# Designing a minibinder against a CopZ zinc binding domain-containing protein

The binder covered a surface made mostly of loops on a CopZ zinc binding domain-containing protein from Pseudomonadota. This surface took in the start of the chain, a loop bearing proline and phenylalanine, another bearing leucine and valine, and an arginine on a helix. All structures and binding outcomes here were computed, with no measured affinities behind them.

Target sequence: MRTVLAATLESVLNEGGLAAWGGKGPLFICRTPGCAVVYSNLVGNPVLTQEHLKHPYGAKLGADPAIACPCFGFTWDQVETRKKADPVSATIAAKIGSEGCDCRHTNPEGICCLAAVKEREEGG

Starting binder, 77 residues: SPIARARDFFKQAKEDPDVDPSDVLEVMLAVAKIKGKSEAEVRKMYDAAVAKAKAEGKDFNEVLPELAQQVEDYLMN

A model of the two together, with the target as the first chain:
Amino acid sequence: MRTVLAATLESVLNEGGLAAWGGKGPLFICRTPGCAVVYSNLVGNPVLTQEHLKHPYGAKLGADPAIACPCFGFTWDQVETRKKADPVSATIAAKIGSEGCDCRHTNPEGICCLAAVKEREEGG
Amino acid sequence: SPIARARDFFKQAKEDPDVDPSDVLEVMLAVAKIKGKSEAEVRKMYDAAVAKAKAEGKDFNEVLPELAQQVEDYLMN
């Protein structure tokens, strides 16, 4: 299970999420689309859901918008539509090169979205 | 399991040069609480790792593999 560090949590959580998290230690992200839990603590208790984030975590079913890349605002619909002719991953890579990326502070997973977008494009 | 999650954290943290030492300490303290181990001993272990990094002119992430092994040996078993 992927760990999300305090620096990311401080940036992606709204006021309710910050209060529920309590500001101590990393959390573990649940990527399961049908699960309401976004973050749980070390002992596995649910801590945070979509309502505790500033912006919906795009991997969850029913996320609106279903964001694939929070840094640049690309949606999963754009990823699917463009994947054969004008891949979103190529646009993301170019933008990272020219503008930089702040994925540690924008992505609920605390990492760059590029690998996940490429995986979806290739056979997701 | 909480111990499996802690192992996942250390595996990830060893690969991340930007890991905050305070996140490492919080996981160590949580594991100690679950296992009924001394918090004072955990803080001593953590402080020794920080001091070693400073004495050797290293970033914390360079001593983290050794600290992670100590956590595995003392706290998780």
């Amino acid at each position: 299970m992927r760990t999300v560090l305090a620096a990311t949590l401080e940036s992606v959580l709204n006021e309710g999420g910050l209060a529920a998290w309590g500001g101590k230690g990393p959390l573990f992200i649940c990527r399961t689309p049908g699960c309401a839990v976004v973050y749980s603590n070390l002992v596995g208790n649910p801590v945070l859901t979509q309502e505790h984030l500033k912006h919906p975590y795009g991997a969850k079913l029913g996320a609106d918008p279903a964001i694939a890349c929070p840094c640049f605002g690309f949606t999963w619909d754009q990823v699917e539509t463009r994947k054969k002719a004008d891949p979103v991953s190529a646009t993301i890579a170019a933008k990272i090169g020219s503008e930089g990326c702040d994925c540690r502070h924008t992505n609920p997973e605390g990492i760059c979205c590029l690998a996940a977008v490429k995986e979806r494009e290739e056979g997701g | 399991s909480p111990i499996a999650r802690a192992r996942d954290f250390f595996k990830q943290a060893k690969e991340d040069p930007d890991v905050d030492p305070s996140d490492v300490l919080e996981v160590m303290l949580a594991v100690a609480k679950i296992k009924g181990k001394s918090e004072a001993e955990v803080r001593k272990m953590y402080d020794a790792a920080v001091a070693k990094a400073k004495a050797e002119g290293k970033d914390f992430n360079e001593v983290l593999p050794e600290l992670a092994q100590q956590v595995e040996d003392y706290l998780m078993n």

On the binder's first helix, Pro2 lay against the target's Leu42 and Val43, and Phe9 against its Thr3, Pro26 and Phe28, while binder residues Arg5, Asp8 and Gln12 supplied hydrogen bonds. In the following loop, Asp16 and Asp18 formed salt bridges with the target's Arg104. The binder's second helix contributed Asp23, Glu26, Val27 and Ile34. Each candidate was built on and compared with the current lead, the best design up to that point.

## The contact helices and the scaffold behind them

When we introduced glutamate in place of Asp23, predicted binding held steady. Both side chains hydrogen-bonded to the backbone of the target's Ala6, while packing shifted from its Pro26 to Leu5 and Ala6. The longer acid apparently traded contacts without net benefit, and the lead stood.

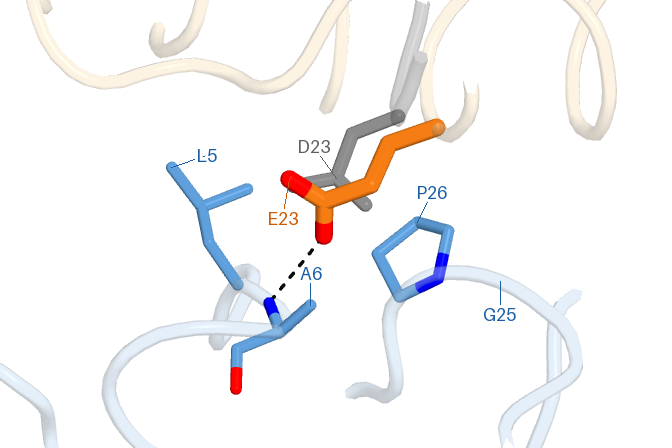
Glutamate (orange) in place of Asp23 (gray), with target residues Leu5, Ala6, Gly25 and Pro26 (blue). In every panel, a dashed line is a polar contact in that particular model; a bond that most other predictions lack is treated as absent in the text.

On a quick look, tyrosine in place of Phe9 seemed to hurt modelled binding. Phenylalanine had rested on the target's Thr3, Pro26 and Phe28, but this candidate could not be placed reliably and was dropped. The added hydroxyl may have suited that largely nonpolar patch poorly.

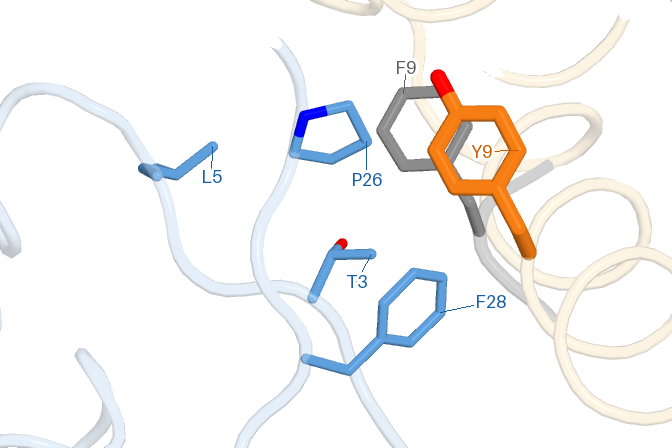
Tyrosine in place of Phe9, with target residues Thr3, Leu5, Pro26 and Phe28.

For phenylalanine in place of Lys35, on the second helix, predicted binding was lower. The lysine had no stable target contact and the candidate's position was uncertain, so contacts offered no explanation. Lysine stayed.

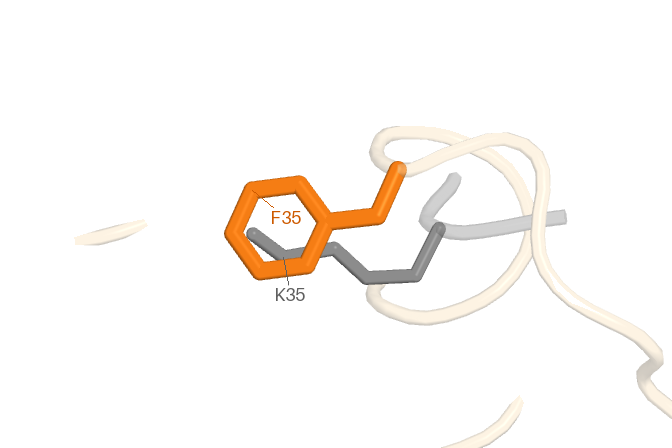
Phenylalanine in place of Lys35, with no target residue nearby.

Proline in place of Asp59 had a favorable effect on predicted binding and entered the current lead. Neither loop residue held a target contact. Elsewhere, the binder's Asp23 gained packing against the target's Leu5, and its Phe9 lost contact with the target's Phe28. Proline restricts the backbone and may have steadied the fold.

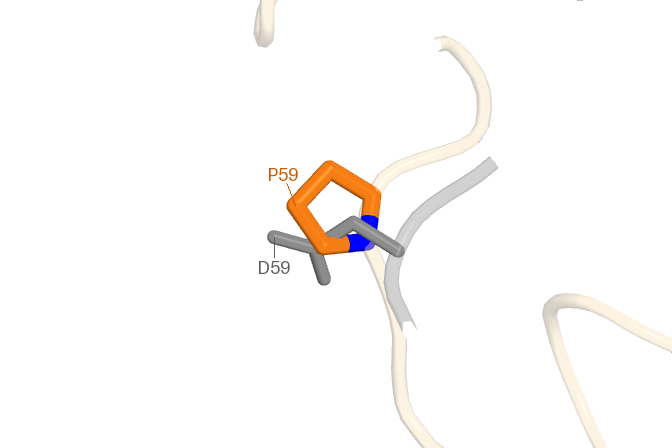
Proline in place of Asp59, away from the target.

As long as it carried leucine in place of Pro2, leucine in place of Arg5 and glutamate in place of Asp23, the binder was predicted to fall far behind the current lead. No dependable arrangement emerged. Pro2 had touched the target's Leu42 and Val43, and Arg5 had hydrogen-bonded to its Ser40 and the backbone of its Asn41. A leucine side chain cannot make such bonds, a plausible cost, although neither leucine was tested alone.

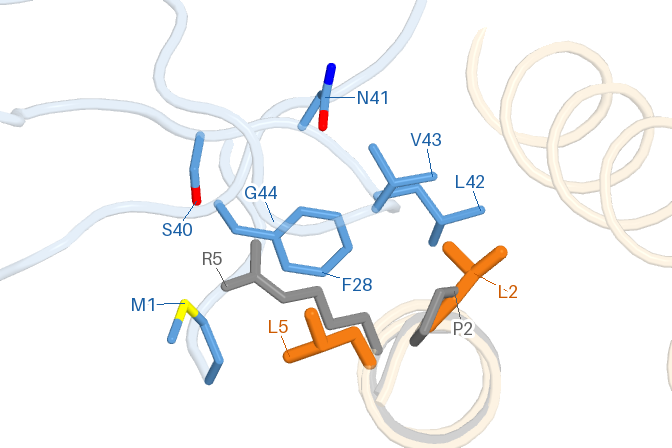
Leucines in place of Pro2 and Arg5, laid onto the earlier pose beside target residues Phe28, Ser40, Asn41, Leu42 and Val43.

According to the model, leucine in place of Val27 likely diminished binding greatly. Valine had sat against the target's Pro26, whereas the leucine candidate found no convincing position. The extra bulk may have been hard to accommodate in this particular design, which kept its valine.

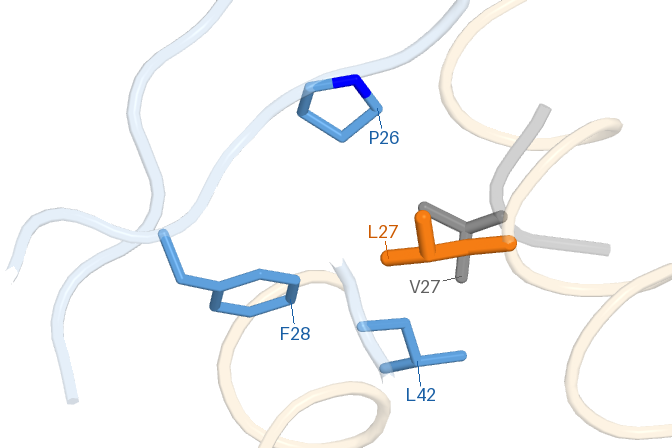
Leucine in place of Val27, with target residues Pro26, Phe28 and Leu42.

When we introduced asparagine in place of Phe9, predicted binding became far looser. The ring had covered the target's Thr3 and Pro26, and without it the complex was poorly defined. Together with the tyrosine result, this suggested a need for a large, wholly nonpolar side chain.

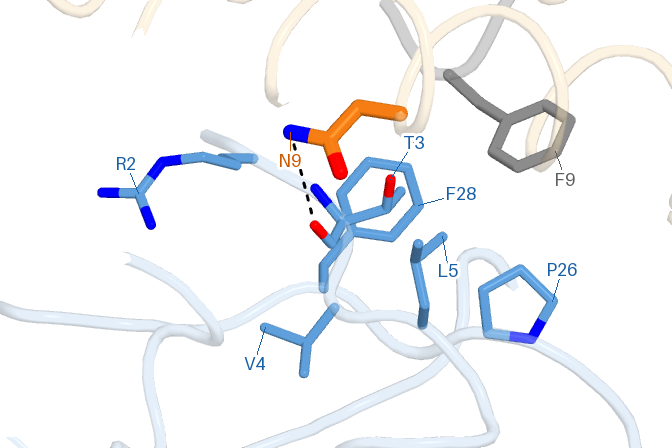
Asparagine in place of Phe9, with target residues including Thr3, Leu5, Pro26 and Phe28.

Histidine in place of Tyr46 seemed to help computed binding, and it joined Pro59 in the current lead. Neither residue at this third-helix position made a lasting target contact, so the interface did not explain the gain.

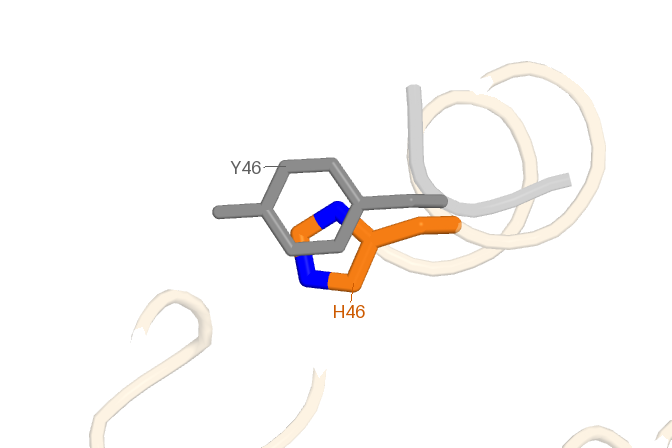
Histidine in place of Tyr46, with no target residue in reach.

## The second helix and the loop facing the target's Arg104

For glutamine in place of Glu26, leucine in place of Val27 and alanine in place of Val31, predicted binding was far lower. The original residues had met the target's Lys24 and Gly25, its Pro26 and, faintly, its Leu42, respectively. The candidate could not be positioned with confidence. Leu27 was a suspect, having been costly alone, but its share remained uncertain.

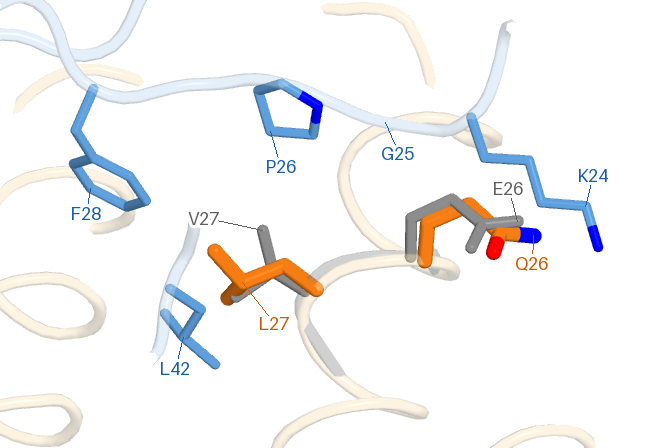
Glutamine in place of Glu26 and leucine in place of Val27, laid onto the earlier pose beside target residues Lys24, Gly25, Pro26 and Leu42.

Tyrosine in place of Asp18 was neutral for predicted binding and left the lead unchanged. A salt bridge with the target's Arg104 became a packing contact, and the binder's Val19 reached the target's Leu5. Aromatic rings can lie favorably against arginine, which may have offset the lost charge pair.

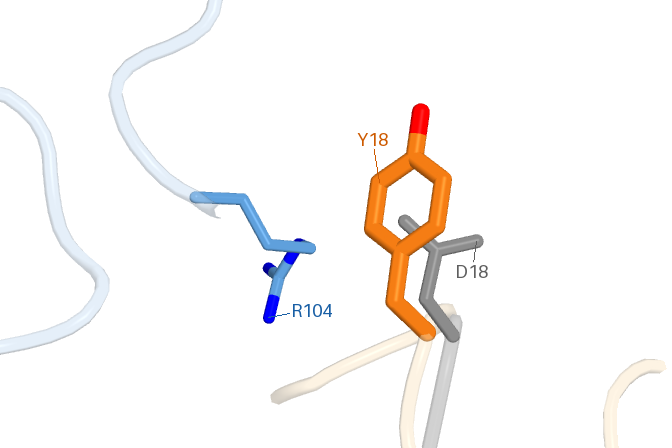
Tyrosine in place of Asp18, with the target's Arg104.

With only glutamine in place of Glu26, the binder was expected to track the current lead closely. Acid and amide both lay against the target's Lys24 and Gly25, suggesting that the charge mattered little. Glutamate stayed.

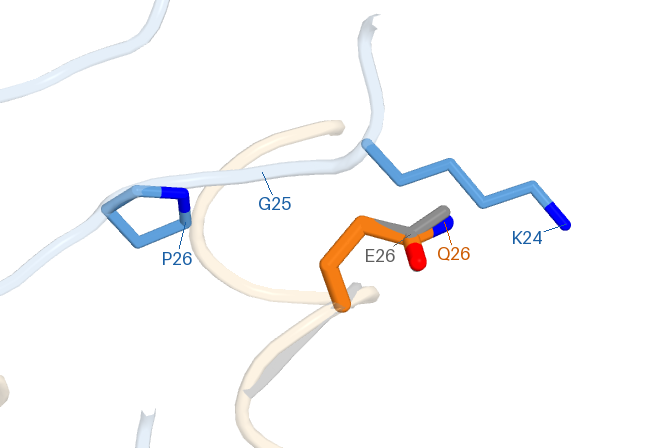
Glutamine in place of Glu26, with target residues Lys24, Gly25 and Pro26.

By the model's account, isoleucine in place of Val31 likely had no effect on binding. Like valine, it only grazed the target's Leu42, so the extra carbon apparently added little packing. It was not kept.

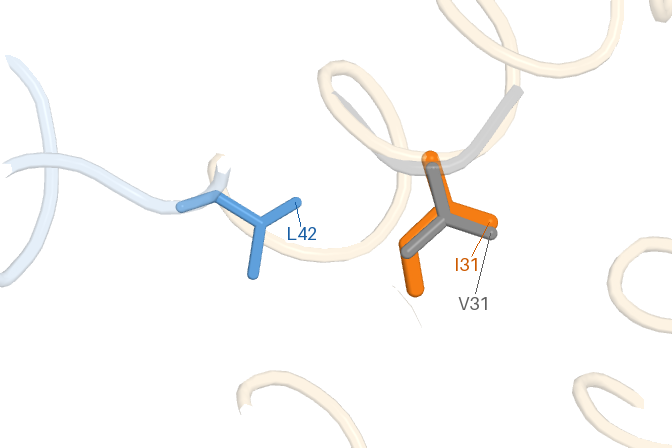
Isoleucine in place of Val31, with the target's Leu42.

When we introduced isoleucine in place of Met28, alanine in place of Val31 and glutamate in place of Lys33, predicted binding was far looser. Binder positions 28 and 33 had no lasting target contact before or after, and alanine still brushed the target's Leu42. The binder's Phe9 even gained contact with the target's Leu5. These contacts left the loss unexplained, and no single mutation could be blamed.

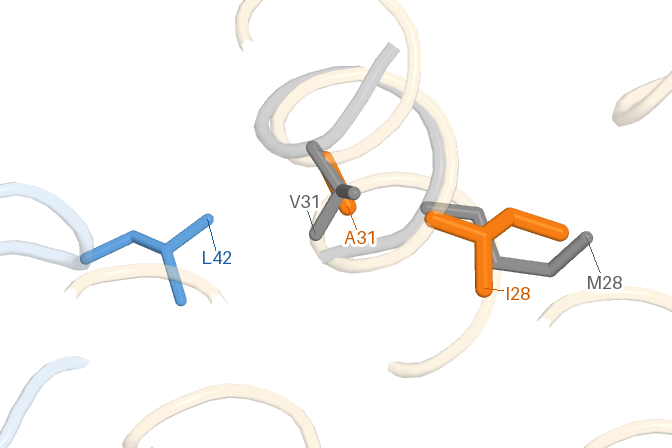
Alanine in place of Val31 and isoleucine in place of Met28, with the target's Leu42.

Taken together, tyrosine in place of Asp18, glutamate in place of Asp20 and glutamate in place of Gln69 seemed to help predicted binding, and all three entered the current lead. Tyr18 again exchanged the salt bridge for packing against the target's Arg104, and the binder's Val19 met the target's Leu5. Neither Glu20 in the loop nor Glu69 on the fourth helix engaged the target steadily. Since tyrosine alone had been neutral, the gain presumably needed at least one glutamate.

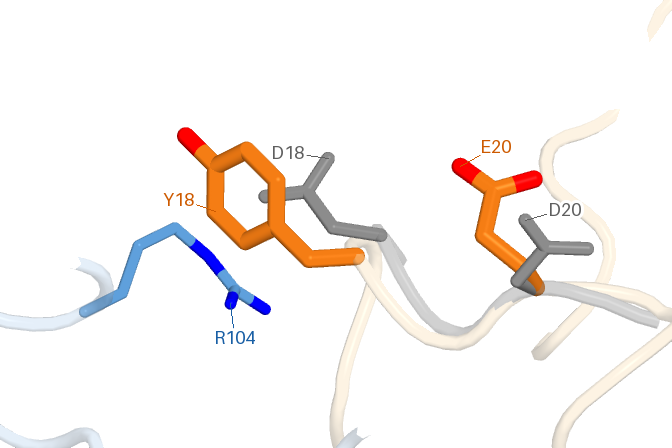
Tyrosine in place of Asp18 and glutamate in place of Asp20, with the target's Arg104.

## Around the target's Pro26 and Leu42 loops

For glutamate in place of Arg5, computed binding was far lower. Arginine had lain against the target's Met1, Phe28 and Leu42 and hydrogen-bonded to its Ser40 and Asn41. Glutamate kept only the Phe28 contact. The binder's Pro2 also lost the target's Val43, and its Asp8 lost a hydrogen bond to the target's Met1. Shorter and unable to donate hydrogen bonds when charged, glutamate probably loosened this whole end of the helix.

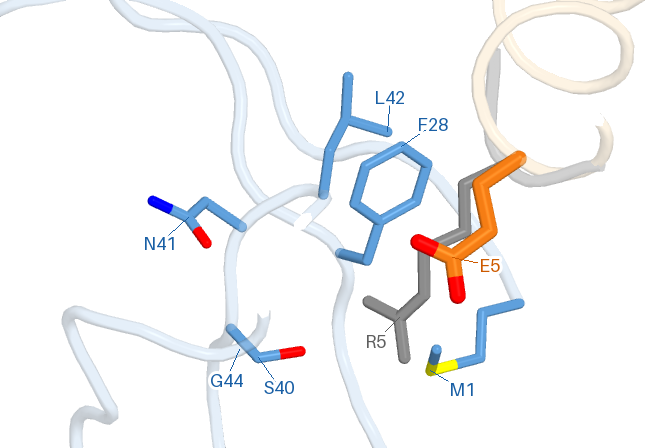
Glutamate in place of Arg5, with target residues including Met1, Phe28, Ser40, Asn41 and Leu42.

Glutamine in place of Glu26, retried on the updated lead, was again neutral for predicted binding and was not adopted. Packing against the target's Lys24 and Gly25 persisted without the charge.

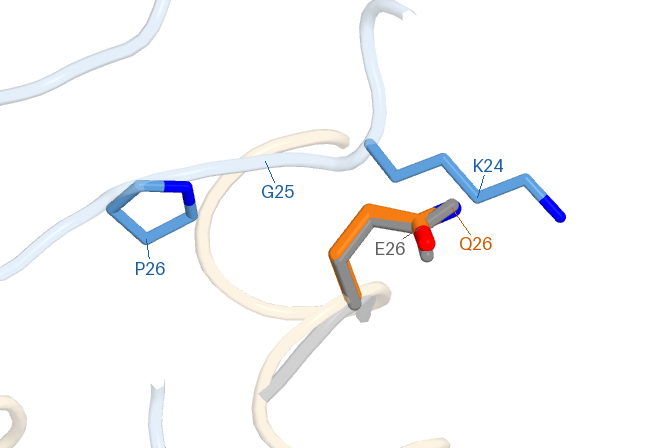
Glutamine in place of Glu26, beside the target's Lys24, Gly25 and Pro26.

With glutamine in place of Glu26, leucine in place of Val27 and alanine in place of Val31 included once more, the binder was predicted to trail the current lead by a wide margin. The second helix had lain along the target's Lys24, Gly25 and Pro26, but again no reliable complex emerged. The lead's newer mutations had not rescued this combination.

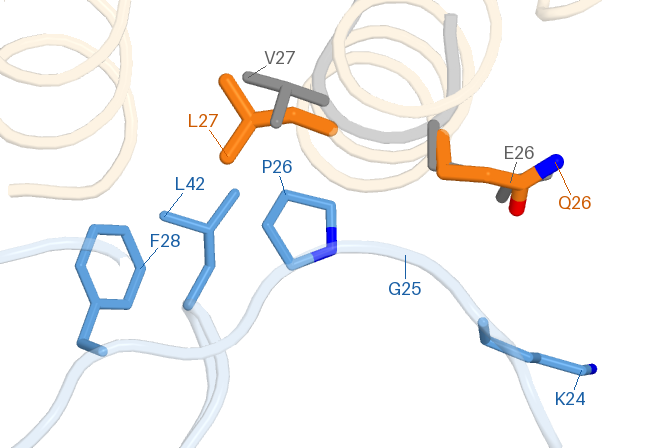
Glutamine in place of Glu26 and leucine in place of Val27, with target residues Lys24, Gly25, Pro26, Phe28 and Leu42.

From what the model said, glutamine in place of Glu26, leucine in place of Val27 and phenylalanine in place of Glu72 likely left binding unchanged, so the lead stood. Gln26 preserved the old packing, and Leu27 kept the target's Pro26 while reaching its Leu42, as did the binder's Val31 and Ile34. Phe72, on the fourth helix, made no stable target contact. Leucine could therefore fit in some settings, perhaps helped by retaining Val31 or adding Phe72, though Val31 had not sufficed in an earlier lead.

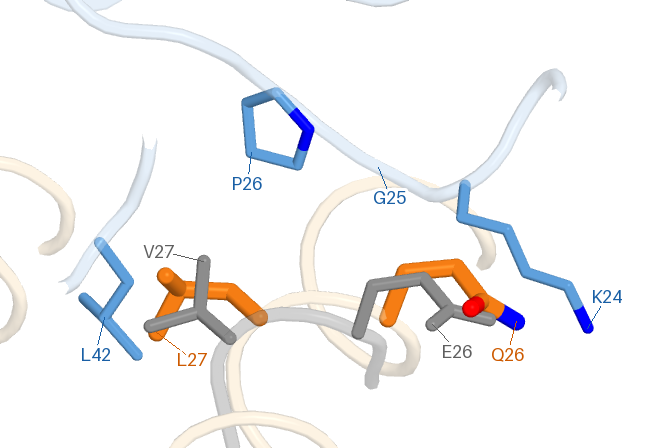
Glutamine in place of Glu26 and leucine in place of Val27, with target residues Lys24, Gly25, Pro26 and Leu42.

When we introduced glutamine in place of Lys35, predicted binding stayed level, and lysine remained. Neither residue engaged the target steadily. Given the earlier loss with phenylalanine, this position may have preferred a flexible polar side chain.

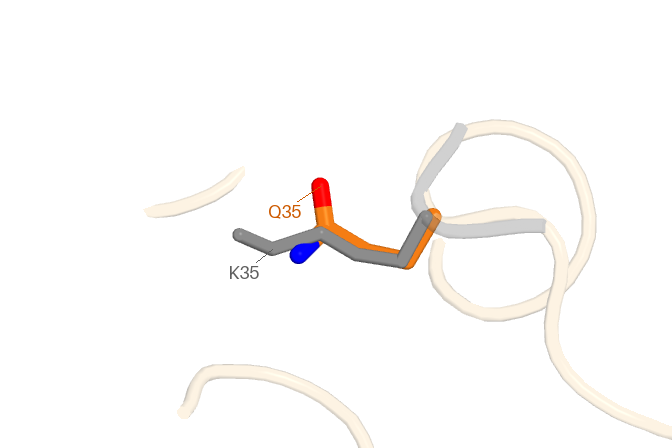
Glutamine in place of Lys35, with no target residue close by.

## The interface as a whole

The best design carried Tyr18, Glu20, His46, Pro59 and Glu69. It was predicted to bind far better than the starting binder, with a confidently modelled interface.

Final sequence: SPIARARDFFKQAKEDPYVEPSDVLEVMLAVAKIKGKSEAEVRKMHDAAVAKAKAEGKPFNEVLPELAEQVEDYLMN

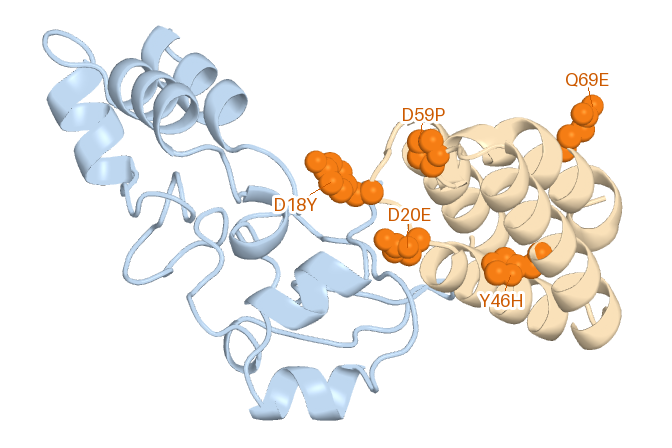
The final complex, with the target pale blue, the binder pale orange and side chains that differ from the start as orange spheres.

The predictions favored keeping two anchors on the binder's first helix: Arg5, a long hydrogen-bond donor for the target's Ser40 and Asn41, and Phe9, a nonpolar ring over its Thr3 and Pro26. Compact Val27 was the safest choice against that same proline. Around them, the binder's nonpolar Pro2 and Ile34 covered the target's Val43, and its polar Asp8, Gln12 and Asp23 bonded to target backbone. The target's Arg104 paired with the binder's Asp16 and accepted either aspartate or tyrosine at binder position 18, while position 26 tolerated acid or amide.

The predictions disfavored an acid at binder position 5, polar groups at 9, phenylalanine at 35, leucine at 27 in most settings, and every tested combination containing alanine at 31. Each predicted gain included a mutation outside the direct contacts, which favored preserving the anchors while exploring the scaffold around them.